# Nanobody mutations against a Roseateles STAS domain

The target is a STAS domain-containing protein from Roseateles, possibly a single domain of it: MAETNAELFSLTMGPEMTISQAADIHGLLLETVGRLNGGLSLDLSAVSDFDSTGIQLLLATHKTMQERAAEFRLHEPSKVVLSALQCYGLDANLQSLGQASASED

The starting nanobody, and first working design, is: EVQLVESGGGLVQPGRSLTLSCAASGFTVSDYWMGWYRQAPGKQRELVAAIIGGYTLYADSVKGRFTISRDNAKNSIYLQMNSLRPEDTALYYCAAQAPFDPENMYWGQGTQVTVSS

A model of the two together, with the target as the first chain:
């Protein structure tokens, strides 16, 4: 019923996705994933502070959505997020998730 | 005792707006995960929007049209619904969940929203 035409949910992240916000963001993601019957799009356009904790949260969310066979997208990652993904060599792993939503600016 | 009381539903024409309200008692809304769900006849109850801390979540079908908000002084949350469509017709429920209490989701009685085509 919900596989191909499943509702996509948008969660607006930021401004911080760092160690200081980790518990709050992890709790938010657990609540969100546990209640969804659909895919998840993370709006990263307002993220101004992002570190390796942010990377770990993105990877964990991606793995959980894959396990549920649900769509996962990164919408409009900010420059800070893009730079972090490149710095850690992870932009290719997340590229397919953001290709439909990535900003060219 | 935890209570959630929804209001603001009604019959409206497509393209019009409504604001739903949920007044909470027995807890502080800013400390809880708060959400709006809806259920159309013959369909499963589905999450529409949620707010926790400073973060908001929206179903893609309502993003850009609906806005969830919180007023801590009135211990209430709201759902501003703009550009209403017939497919938004449903019984809308306010829901709340305490942090660290995953077994207790509290529900209101629901308020009906009907968008006639």
């Amino acid at each position: 019923m919900a596989e191909t035409n499943a509702e996509l949910f948008s969660l607006t992240m930021g401004p911080e996705m760092t160690i200081s916000q980790a518990a709050d963001i992890h709790g938010l993601l657990l609540e969100t994933v546990g209640r969804l019957n659909g895919g998840l799009s993370l709006d990263l356009s307002a993220v101004s502070d992002f570190d390796s904790t942010g990377i770990q949260l993105l990877l964990a969310t991606h793995k959980t959505m894959q396990e549920r066979a649900a769509e996962f997208r990164l919408h409009e990652p900010s420059k800070v997020v893009l730079s972090a993904l490149q710095c850690y060599g992870l932009d290719a792993n997340l590229q397919s998730l953001g290709q439909a939503s990535a900003s060219e600016d | 005792e935890v209570q959630l009381v929804e209001s603001g539903g009604g019959l409206v024409q497509p393209g019009r707006s409504l604001t739903l309200s949920c007044a909470a008692s027995g807890f502080t809304v800013s400390d809880y995960w708060m959400g709006w769900y809806r259920q159309a006849p013959g369909k499963q109850r589905e999450l529409v929007a949620a707010i926790i801390g400073g973060y908001t979540l929206y179903a893609d079908s309502v993003k850009g049209r609906f806005t969830i908000s919180r007023d801590n002084a009135k211990n209430s949350i709201y759902l501003q619904m703009n550009s209403l469509r017939p497919e938004d017709t449903a019984l809308y429920y306010c829901a709340a969940q305490a942090p660290f209490d995953p077994e207790n989701m509290y529900w209101g009685q629901g308020t009906q929203v009907t968008v006639s085509s």

The site spans a target strand, L8 to T12, and a helix carrying L28, T32 and R35. Nanobody CDR2 and nearby framework residues follow the strand, while CDR1 and CDR3 meet the helix. Numbering is sequential along each chain, not an antibody scheme. All structures and binding effects here are computed, and none is measured.

## L57→P

What does proline do at CDR2 position 57?

Predicted binding is weaker. Leucine rests against target L11 and T32, bridging strand and helix. The mutant cannot be placed reliably, but proline probably shortens that reach and constrains the backbone.

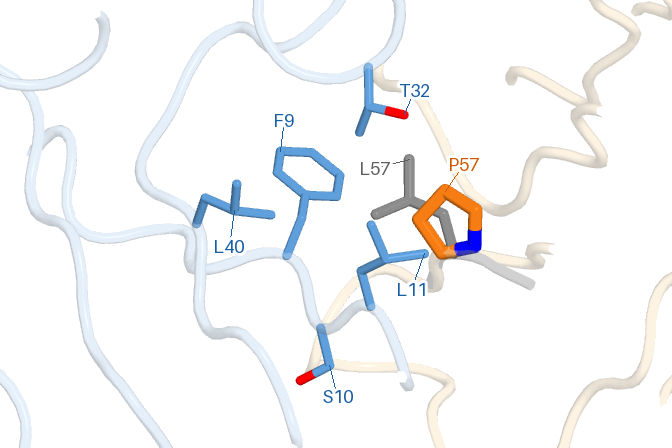
L57→P near target L11 and T32, with the old side chain gray, the new one orange and target residues blue. Dashes in these pictures mark polar contacts in a single prediction; the text follows the consensus of the predictions, so the two can differ.

## W33→F

Can phenylalanine stand in for this CDR1 tryptophan?

The mutant ranks lower. W33 lies against target R35, and a broad aromatic face suits arginine. The smaller ring may cover it less well, though its contacts are uncertain.

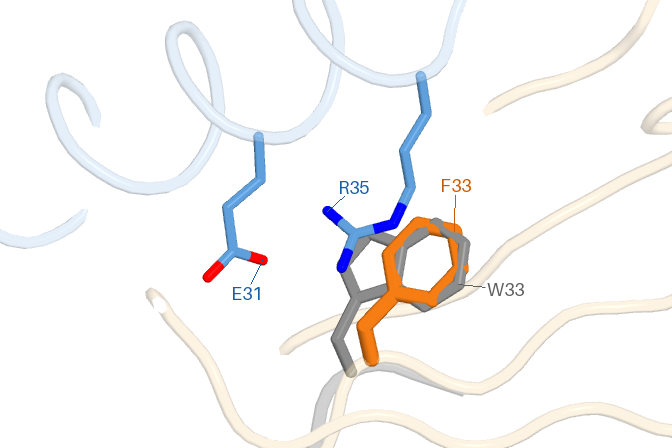
W33→F beside target E31 and R35.

## Y55→F

What happens when Y55 in CDR2 loses its hydroxyl?

The predicted effect is negative. Tyrosine touches target M13 and L28, nonpolar partners that should also suit phenylalanine. With no dependable mutant structure, the contacts leave this unexplained.

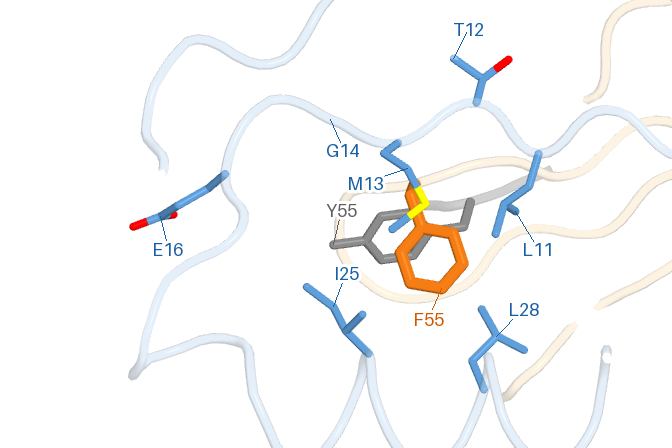
Y55→F with target M13, I25 and L28.

## I52→V

How does trimming this CDR2 isoleucine to valine fare?

The design is less likely to bind, by the model. I52 meets target L28 on the helix. Valine, a carbon smaller, may fall short, but its placement is unresolved.

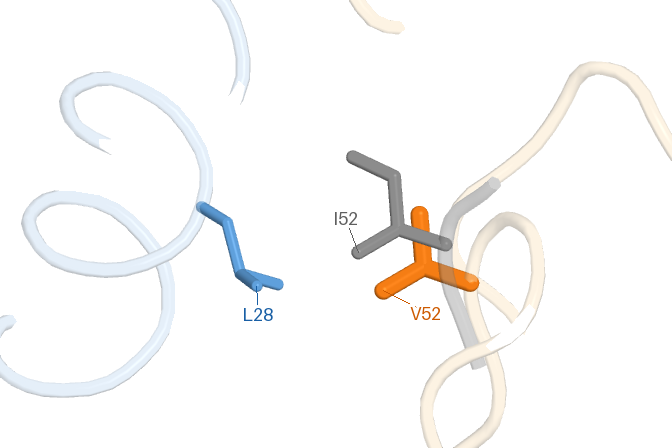
I52→V next to target L28.

## L57→Y

Does tyrosine suit position 57?

It ranks lower than leucine. The model settles on no clear arrangement, and the space by target L11 and T32 may be too tight for a rigid, polar-tipped ring.

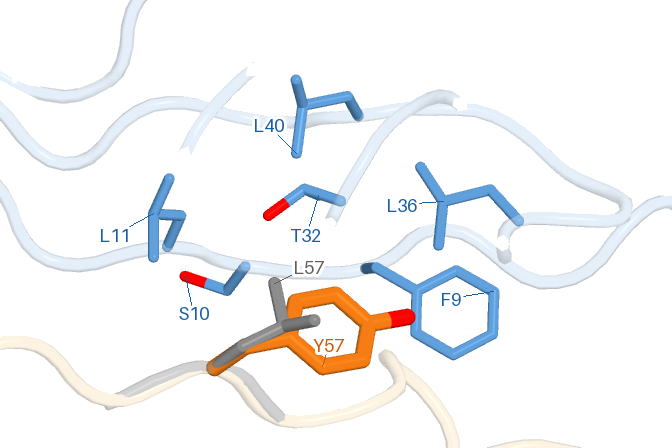
L57→Y overlaid on the working design's pose, near target L11, T32 and L36.

## P99→L

What follows from leucine at CDR3 position 99?

Predicted binding weakens. P99 has no lasting contact with the target, and leucine's position is uncertain. Proline may matter indirectly, by holding the loop's shape.

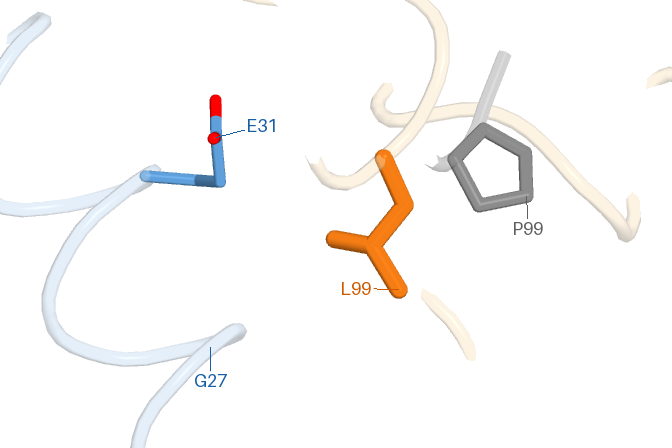
P99→L with target G27 and E31.

## Y55→L

How does leucine compare with Y55?

This step has a negative predicted effect and yields no trustworthy structure. Hydrophobicity alone seems insufficient beside target M13 and L28. Both leucine and phenylalanine lack tyrosine's full length and hydroxyl, so either feature could matter.

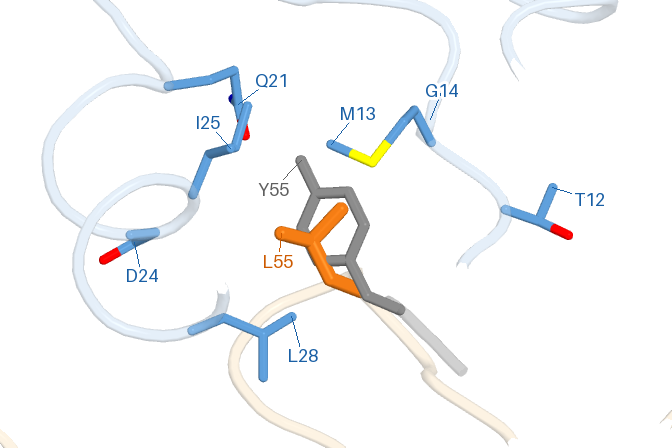
Y55→L among target M13, I25 and L28.

## Y58→A

What if Y58 in CDR2 becomes alanine?

By the model, binding is less likely. Y58 hydrogen-bonds to target S10 backbone to backbone, which alanine could also do. The mutant's contacts are unknown, but the ring may help keep this segment extended.

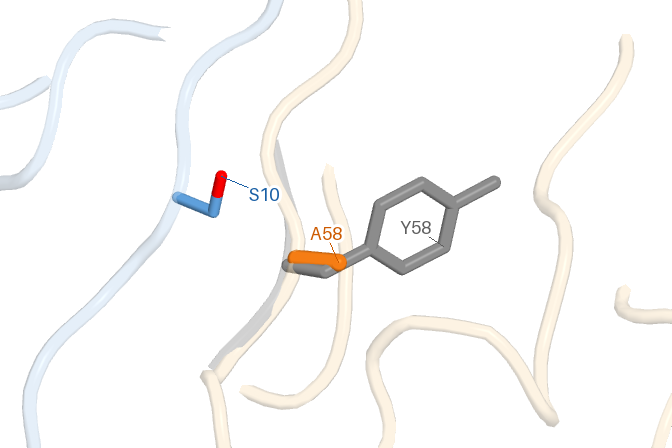
Y58→A opposite target S10.

## Y58→P

And what does proline do at 58?

It also ranks lower, without a reliable bound structure. Like alanine, it removes the ring. It also lacks an amide hydrogen, which could disrupt backbone pairing with target S10.

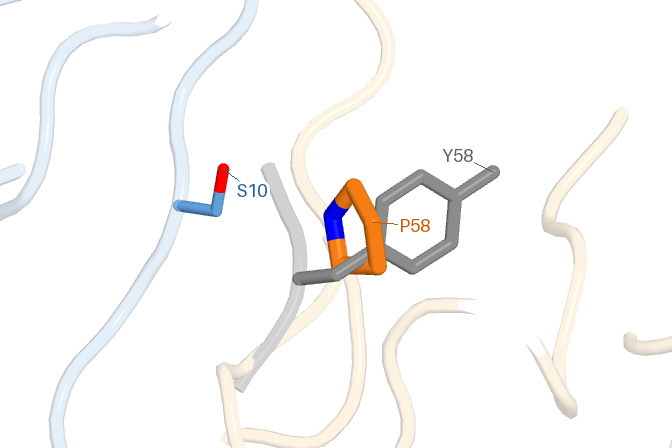
Y58→P overlaid on the working design's pose, opposite target S10.

## L57→W

How does tryptophan fare at 57?

Modelled binding is weaker. No clear fit emerges, and the bulky indole plausibly crowds the spot leucine occupies against target L11 and T32.

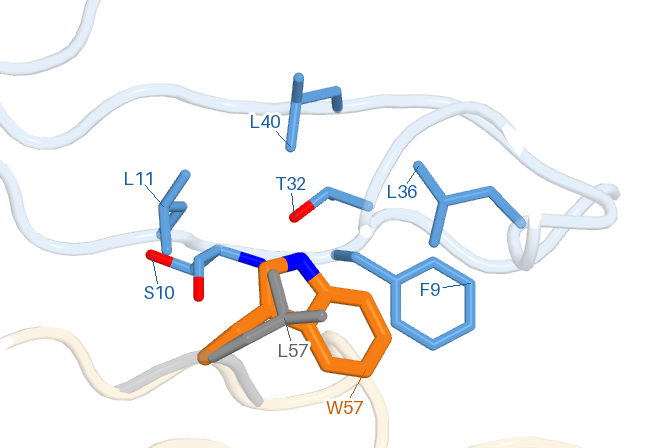
L57→W overlaid on the working design's pose, near target F9, L11 and T32.

## A59→Y

What does tyrosine bring to CDR2 position 59?

Its predicted effect is negative. Alanine's methyl group sits against target F9. A large ring might push the paired backbones apart, although the mutant's geometry is undetermined.

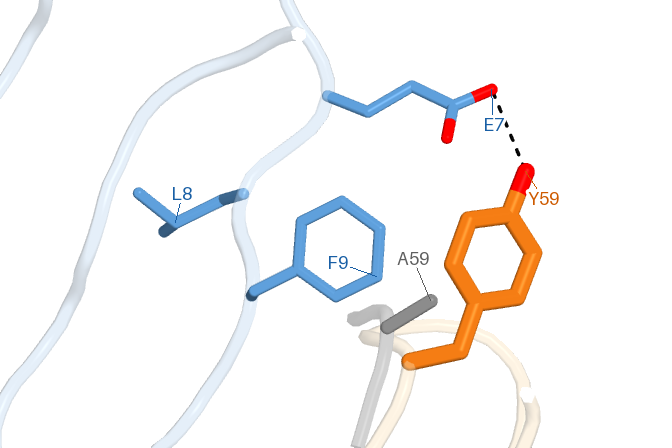
A59→Y beside target E7, L8 and F9.

## L57→Q

Can glutamine serve at 57?

The design ranks lower and has no well-defined placement. Glutamine is near leucine's size, but would bring a polar amide to target L11. Together, the substitutions here suggest a need for both moderate size and nonpolar character.

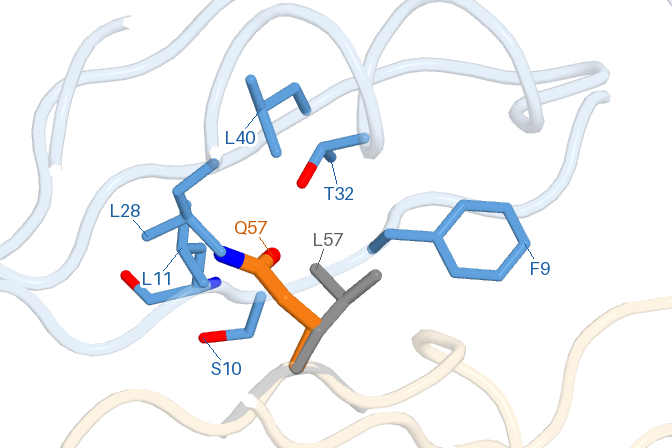
L57→Q overlaid on the working design's pose, near target L11, L28 and T32.

## A59→E

What comes of glutamate at 59?

Binding is predicted to be weaker, and the new contacts are unclear. Like tyrosine, glutamate may be too large for alanine's place against target F9, and target E7 could also repel it. The working design is still the starting sequence.

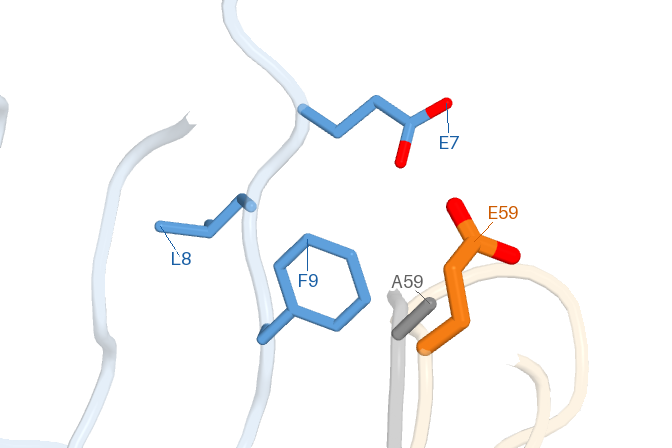
A59→E alongside target E7, L8 and F9.

## G54→K

What happens when lysine replaces this CDR2 glycine?

Predicted binding is far stronger, and this becomes the working design. G54 has no consistent target contact, while K54 only grazes target loop residues G14 and P15. Meanwhile, nanobody Y55 loses contact with target M13, and nanobody T56 loses its backbone hydrogen bond to target T12.

These contacts do not explain so large a gain. Replacing flexible glycine may steady CDR2 in a different shape, but this step cannot separate that from an effect of charge.

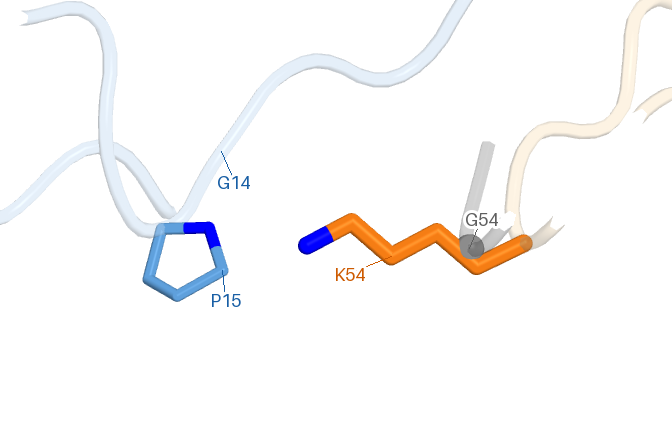
G54→K near target G14 and P15.

## P102→F

With K54 in place, what does phenylalanine do at CDR3 position 102?

The design ranks higher, and the mutation is carried forward. Proline makes no persistent contact, whereas F102 lies against target E31, G34 and R35. Because G34 has no side chain, it probably leaves a hollow on the helix where a ring can settle between longer neighbours. The backbone of nanobody A98 also gains a hydrogen bond to target R35, suggesting that the loop adjusts.

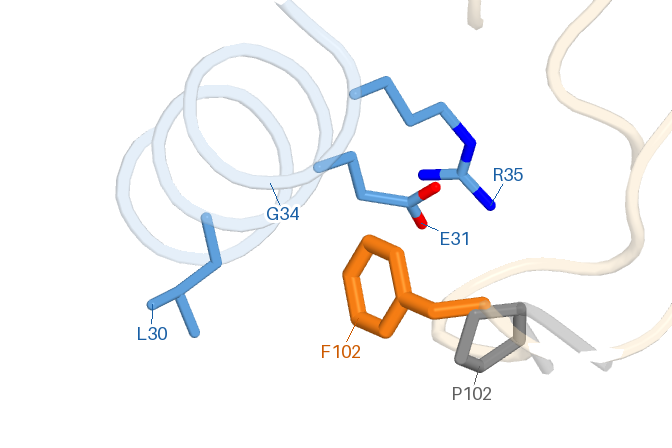
P102→F with target E31, G34 and R35.

## F100→G

What does removing the ring at CDR3 position 100 change?

Predicted binding is about the same, so the working design keeps F100. The ring covers target G27, L30 and E31, while glycine instead hydrogen-bonds to E31 through its backbone. The new bond may offset the lost packing.

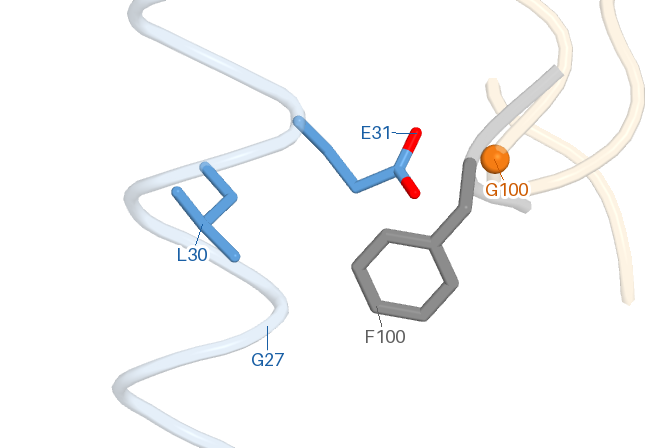
F100→G beside target G27, L30 and E31.

## G54→K + P102→F

The best design carries these two mutations and ranks far higher than the start: EVQLVESGGGLVQPGRSLTLSCAASGFTVSDYWMGWYRQAPGKQRELVAAIIGKYTLYADSVKGRFTISRDNAKNSIYLQMNSLRPEDTALYYCAAQAPFDFENMYWGQGTQVTVSS

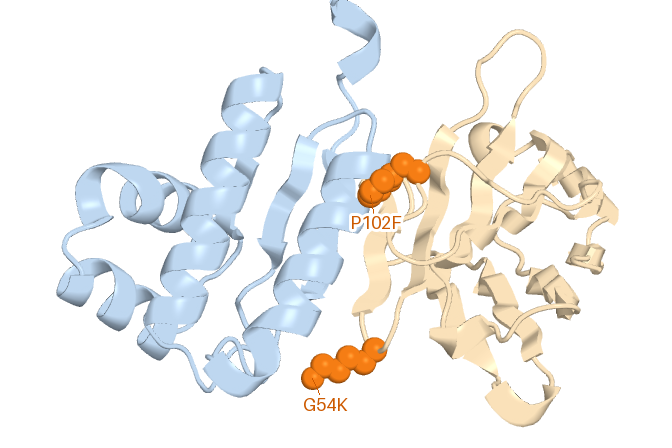
The final complex, with the target pale blue, the nanobody pale orange and the mutated side chains as orange spheres.

What does this target want from a binder?

The final interface is modelled with moderate confidence. Along the strand, the predictions favor backbone pairing of nanobody Y58 and D60 with target S10 and L8. Nanobody L47, L57 and A59 gather around target F9, and nanobody K63 forms a salt bridge with target D43. Position 57 does best with a medium, nonpolar side chain, 58 with tyrosine and 59 with a small residue.

On the helix, the predictions favor nanobody Y55 against target L28, and aromatic W33 and F102 around target R35, which also hydrogen-bonds to nanobody Q97 and the backbones of A98 and D101. The ring at nanobody position 100 appears dispensable. At 54, lysine is strongly preferred to glycine, for unclear reasons.

In the nanobody, the predictions disfavor proline at 57 or 58, aromatic or polar replacements at 57, bulk at 59, smaller residues at 33, 52, 55 or 58, and leucine in place of P99.